The target is a putative pterin-4-alpha-carbinolamine dehydratase.

Target sequence: MVKNQNFHKRKCSPCSGNTPKLNKEEVLKNINSLDNWAINDNNEMIFKKFKFKNFNLSINFVNKVGELAELEGHHPDISFGYGYCMIFIHTHAIKGLSLNDFILASKIDKIS

Starting minibinder: RRRLTPLERTIEAYLGQDVEGETEQELLQDFRIYIEIGARQSRPANQRLFLVAARAHILSAPAFRAIADRPEYRRLRAELDAEIEELSR

Folding the sequences together gives this model.
Amino acid sequence: MVKNQNFHKRKCSPCSGNTPKLNKEEVLKNINSLDNWAINDNNEMIFKKFKFKNFNLSINFVNKVGELAELEGHHPDISFGYGYCMIFIHTHAIKGLSLNDFILASKIDKIS
Amino acid sequence: RRRLTPLERTIEAYLGQDVEGETEQELLQDFRIYIEIGARQSRPANQRLFLVAARAHILSAPAFRAIADRPEYRRLRAELDAEIEELSR
């Protein structure tokens, strides 16, 4: 039974070096359930560009992502400036992707 | 059904898009983003492949050529060229 297309409704779980990383088939399925997230060359990081009309909207988005990351206990790398924000998500402890990465990405997409 | 590598998917997603109609500010944002995406590839060979593809995209797009004399463009172009040179050694 595969019904985890509702990542935005799920809660991130604490990760350690023993957390199983997603296999390639799981990563492909989960990335396809997200809205236009890309993955890096070694399948260890997902990322997306968000565009905004001005700096104020960019920094407001960054602050909302920060609040979300603290609530979930899972934190992205963020690069932003006038009119844009890049979000990079990975699970450092495992040198790969976990369900947390996709849960966080899905919730970030819900921030408008 | 063609299977793209993760790098090829990233190239298509960010370098295969039409940038005509973007403002100068949006173009410079995209330029900076290409450099960041390249730096975040794990393998130096893939960093180089993405950055070379990004340079080709920037050089071929009329919108980027129209801003080539701007100081910020020149700084980013120097950074891009230097990174590609470093990764080629």

Every structure and change in binding described here is predicted, not measured.

## Trial 1

Problem: In what direction, if any, would the binder mutation E26P move predicted binding?

Solution: Downward, so the starting sequence remains the working design. E26, in helix 2, only grazes the target's K51, yet the proline variant cannot be placed reliably. Proline probably disturbs the helix.

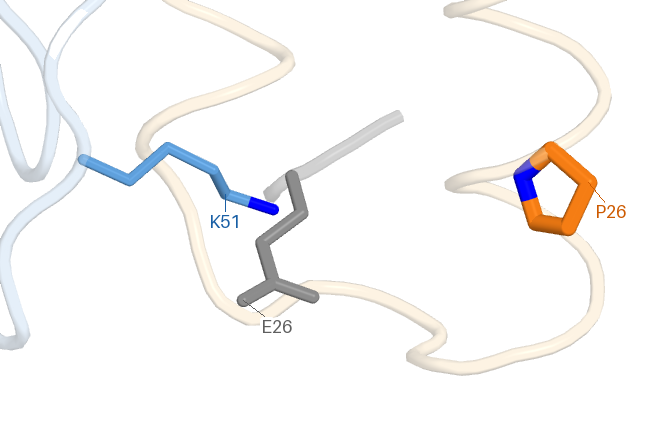
E26P overlaid on the earlier pose near target K51, with the old side chain gray, the new one orange and target residues blue. Dashes in these pictures mark polar contacts in a single prediction; the description keeps to bonds found in a majority of the models.

## Trial 2

Problem: Is R40H an upgrade?

Solution: No, a predicted downgrade. R40, in helix 2, lies against the target's M45 and F88, forms a salt bridge with D77 and hydrogen-bonds to N40 through its own backbone. The variant's pose is uncertain; histidine, shorter and mostly neutral, likely cannot replace the salt bridge.

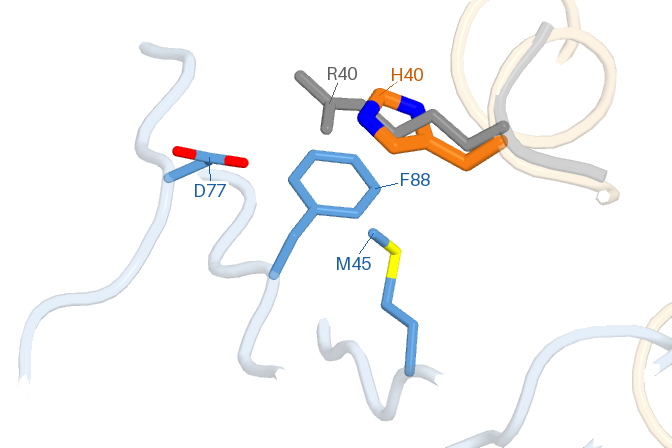
R40H with target M45, D77 and F88.

## Trial 3

Problem: Does Y14A confer improved recognition of the target?

Solution: No, modelled recognition worsens. Y14, in helix 1, rests on the target's F47 and hydrogen-bonds to the backbone of K49. Alanine has neither ring nor hydroxyl, which may be why no dependable pose emerges.

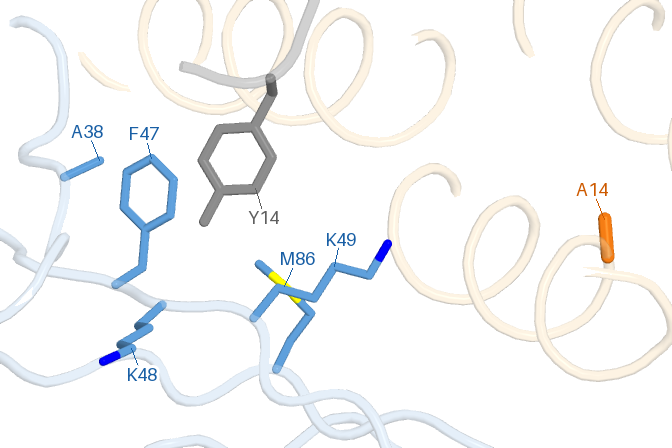
Y14A overlaid on the earlier pose, near target F47 and K49.

## Trial 4

Problem: Which way, if any, would R43K move predicted binding?

Solution: Neither way; it stays put, and the working design keeps R43. Both residues hydrogen-bond to the target's D41 through the binder's loop backbone, and both are long and positive, so lysine seems an adequate substitute.

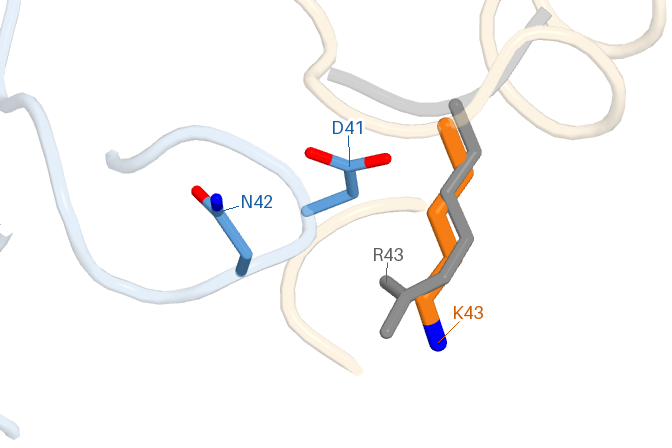
R43K with target D41 and N42.

## Trial 5

Problem: Is E36S an upgrade?

Solution: No, a computed downgrade. E36, in helix 2, hydrogen-bonds to the target's S79. Serine may be too short to span that gap, though the variant's placement is too doubtful to tell.

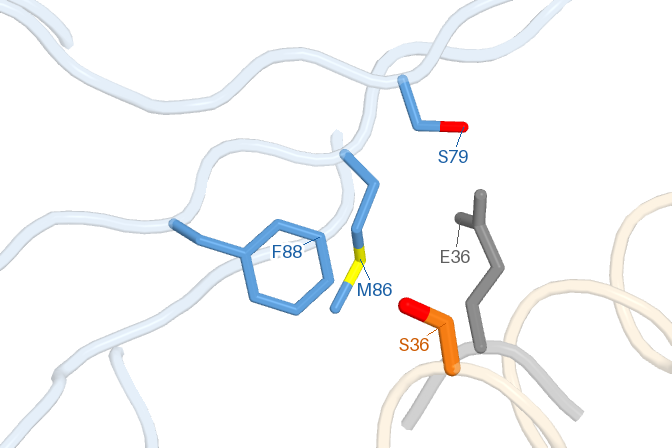
E36S with target S79, M86 and F88.

## Trial 6

Problem: Does R32K improve recognition of the target?

Solution: Yes, predicted recognition improves, and R32K joins the working design. R32, in helix 2, merely brushes the target's Y84, and lysine makes no lasting contact. Elsewhere, the binder's Y14 gains packing against target K49. The benefit may be indirect, since contacts at position 32 do not explain it.

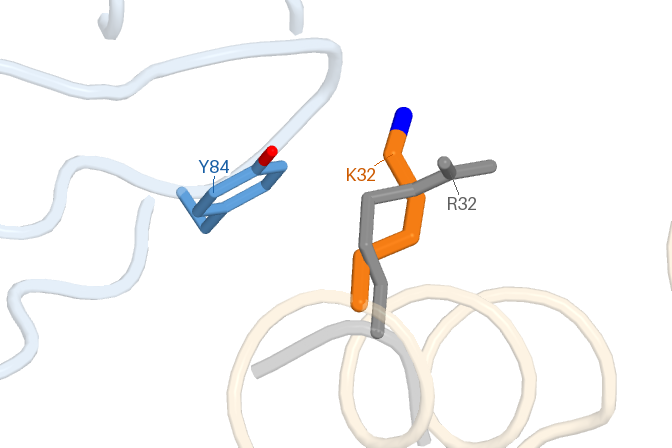
R32K with target Y84.

## Trial 7

Problem: In what direction, if any, would I33N move predicted binding?

Solution: Steeply downward. I33, in helix 2, nestles against the target's K49, Y84 and M86. With asparagine the binder finds no convincing position, suggesting that a polar amide suits this largely hydrophobic patch poorly.

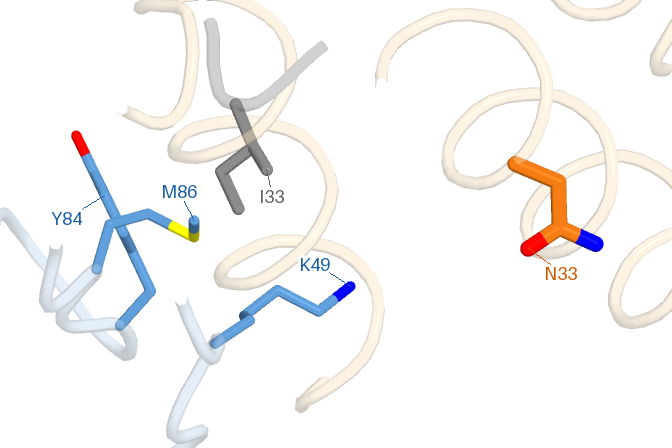
I33N overlaid on the earlier pose, near target K49, Y84 and M86.

## Trial 8

Problem: Is Y14L an upgrade?

Solution: No, a large predicted downgrade. The binder's Y14 now lies against target F47 and K49 while bonding to the K49 backbone. Leucine, like alanine, leaves the pose unresolved. Hydrophobicity alone appears insufficient without tyrosine's flat ring, reach or hydroxyl.

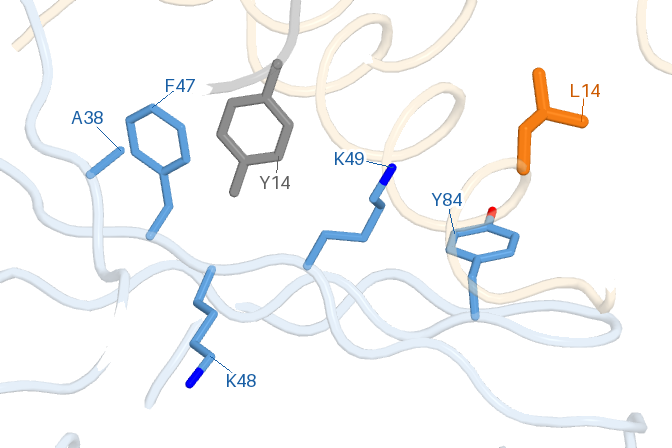
Y14L overlaid on the earlier pose, near target F47 and K49.

## Trial 9

Problem: Does R43S confer improved recognition?

Solution: No, modelled recognition worsens greatly, and the complex becomes uncertain. The binder's R43 bonds to target D41 only through its backbone, which serine also has, so the contacts do not explain the loss. Since lysine is tolerated, length or positive charge may matter in this loop.

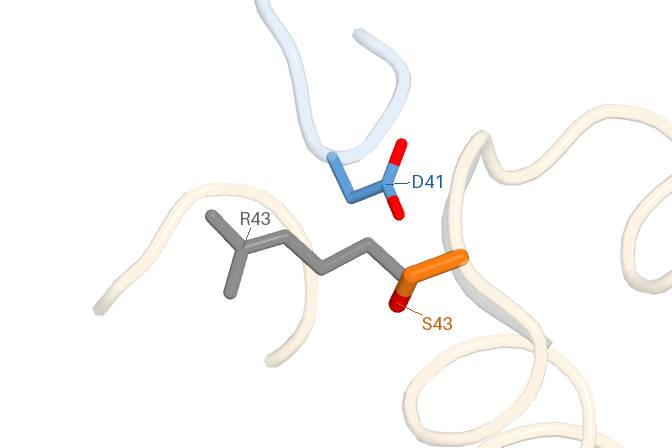
R43S with target D41.

## Trial 10

Problem: Which way, if any, would Q41R move computed binding?

Solution: Far downward. Q41, in the same binder loop, fits against the target's N40 and D41 and hydrogen-bonds to the D41 backbone. Arginine yields no trustworthy pose, perhaps because a longer, charged side chain cannot reproduce that fit.

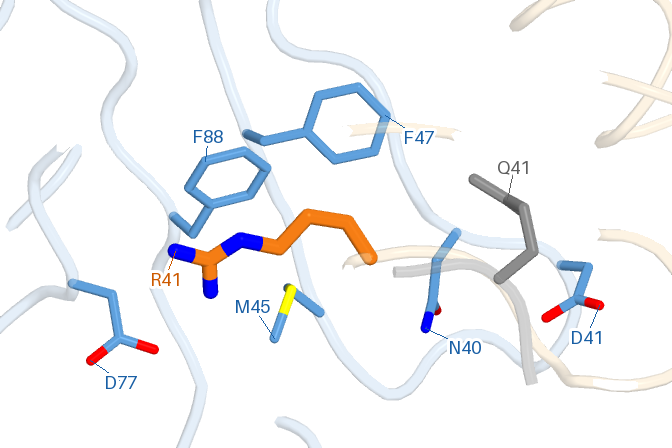
Q41R overlaid on the earlier pose, near target N40, D41 and M45.

## Trial 11

Problem: Is Q41D an upgrade?

Solution: No, a severe predicted downgrade, again without a clear pose. Aspartate is shorter than glutamine, lacks its hydrogen-bond donor and would bring negative charge near the target's D41. Together, the two substitutions suggest that this position needs a neutral amide of glutamine's length.

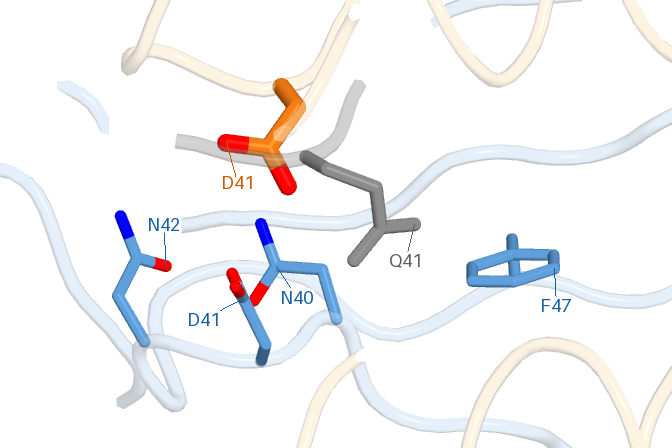
Q41D with target N40, D41 and N42.

## Trial 12

Problem: Does S42A improve recognition of the target?

Solution: No, computed recognition falls sharply. The binder's loop residue S42 hydrogen-bonds to target D41 and N42, sits against N42, and adds a backbone bond to D41. The alanine variant cannot be positioned with confidence, which points to the missing hydroxyl.

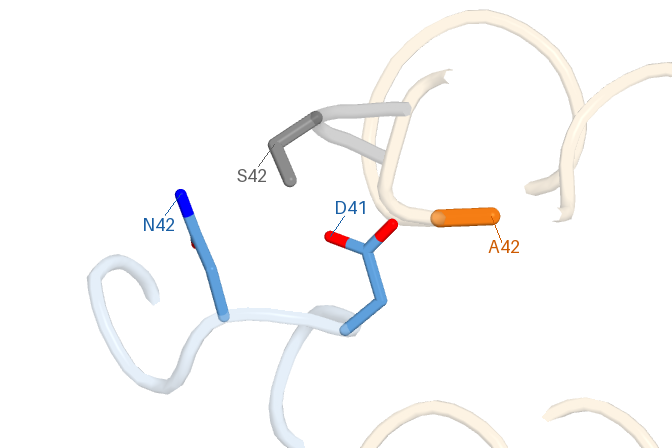
S42A overlaid on the earlier pose, near target D41 and N42.

## Trial 13

Problem: In what direction, if any, would Q29F move predicted binding?

Solution: Downward. Q29, in helix 2, leans on the target's Y84 and hydrogen-bonds to the backbone of Y82. Phenylalanine keeps the packing but loses the bond. New contacts elsewhere, binder Y14 against target M86 and a salt bridge from binder E22 to target K51, apparently do not compensate.

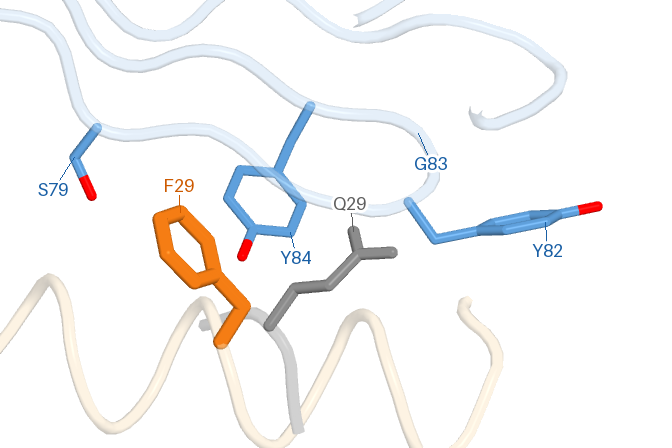
Q29F with target Y82, G83 and Y84.

## Trial 14

Problem: Is Q29N an upgrade?

Solution: Yes, a large predicted upgrade, and it enters the working design. Asparagine keeps both the bond to the target's Y82 backbone and the packing on Y84, while binder E26 now settles against target K51. The shorter amide may make the same bond with less flexibility to give up, or let helix 2 sit more snugly.

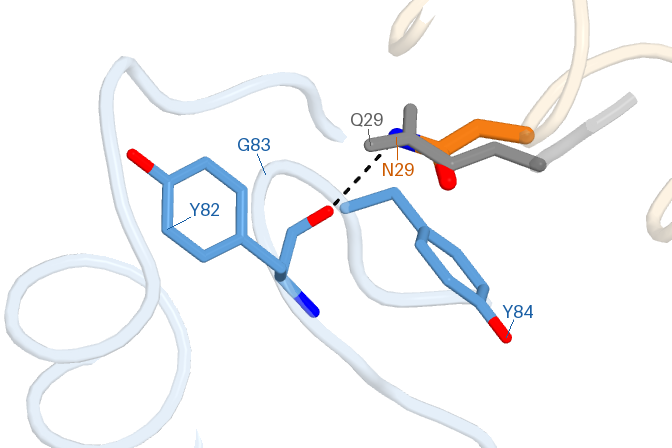
Q29N with target Y82, G83 and Y84.

## Trial 15

Problem: Does I33R confer improved recognition?

Solution: No, modelled recognition is far worse, and no reliable arrangement emerges. Where isoleucine meets the target's K49, Y84 and M86, arginine would add bulk and put positive charge beside a lysine. As with asparagine, losing a compact hydrophobic side chain is the likely cost.

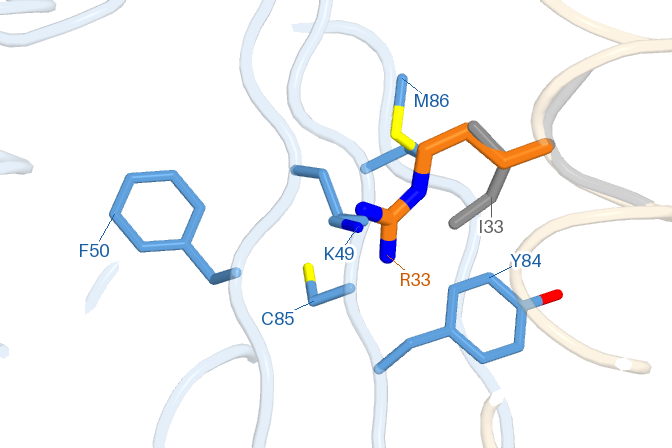
I33R overlaid on the earlier pose, near target K49, Y84 and M86.

## Trial 16

Problem: Which way, if any, would E36H move predicted binding?

Solution: Sharply downward. In the working design, E36 hydrogen-bonds to target S79 and lies against F88; histidine only rests on S79. The binder's R9 also loses a hydrogen bond to target N32, and E26 its packing and salt bridge with target K51. Binder E22 and D30 pair with K51 instead, and K32 meets target Y84. With serine also unfavorable, glutamate's bond to S79 may help keep the interface aligned.

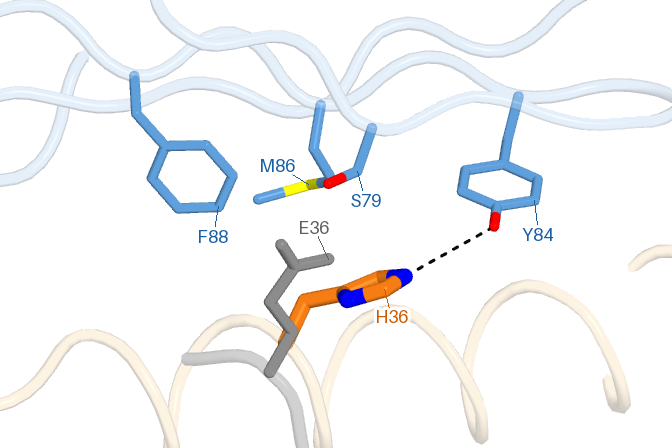
E36H with target S79, Y84 and F88.

## Trial 17

Problem: Is A13L an upgrade?

Solution: Yes, a computed upgrade, and the working design takes it. A13, in helix 1, has no persistent contact, whereas leucine reaches the target's N36 and A38. The binder's R9 also gains packing on target I31 and a hydrogen bond to the W37 backbone. The larger side chain plausibly fills unused space and steadies this helix against the target.

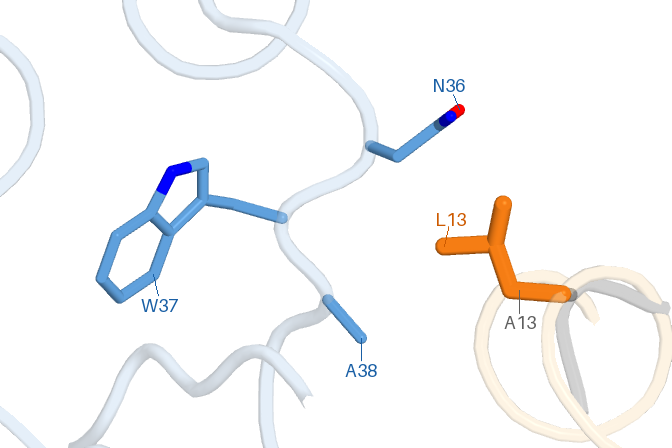
A13L with target N36, W37 and A38.

## The resulting design

The best design overall carries A13L+Q29N+R32K and is predicted to bind far better than the start.

Final sequence: RRRLTPLERTIELYLGQDVEGETEQELLNDFKIYIEIGARQSRPANQRLFLVAARAHILSAPAFRAIADRPEYRRLRAELDAEIEELSR

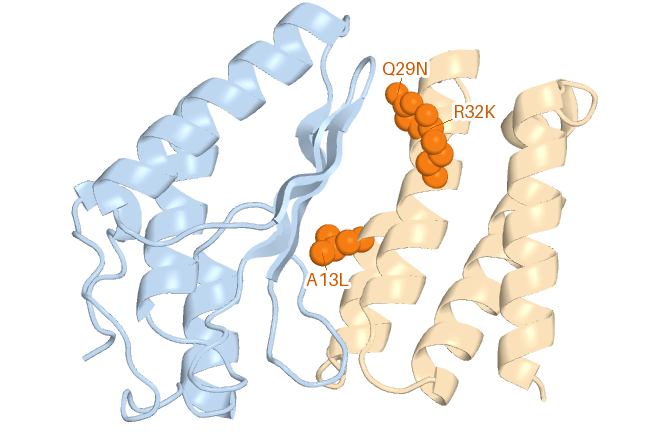
The final complex, with the target pale blue, the binder pale orange and the side chains of A13L+Q29N+R32K as orange spheres.

## What the target wants

In the binder's helix 1, the predictions favor leucine at 13 against target N36 and A38, and tyrosine at 14 against F47 and K49. In helix 2, they favor a short amide at 29 for the target's Y82 backbone, hydrophobic isoleucine at 33 for the patch around Y84 and M86, glutamate at 36 for S79, and arginine at 40 for D77, M45 and F88. Lysine is preferred to arginine at 32, apparently indirectly.

The binder loop that meets target N40, D41 and N42 is especially sensitive. It fares best with glutamine at 41, serine at 42 and a long, positive side chain at 43. Binder P6, T10, Q25, D30, I37 and N46 also contact the target in the models, but their preferences are untested.

The predictions argue against proline at 26 in helix 2, polar or charged residues at 33, charge at 41, and replacements that remove the hydrogen-bonding groups at 14, 29 or 42, even when the new side chain offers hydrophobic packing.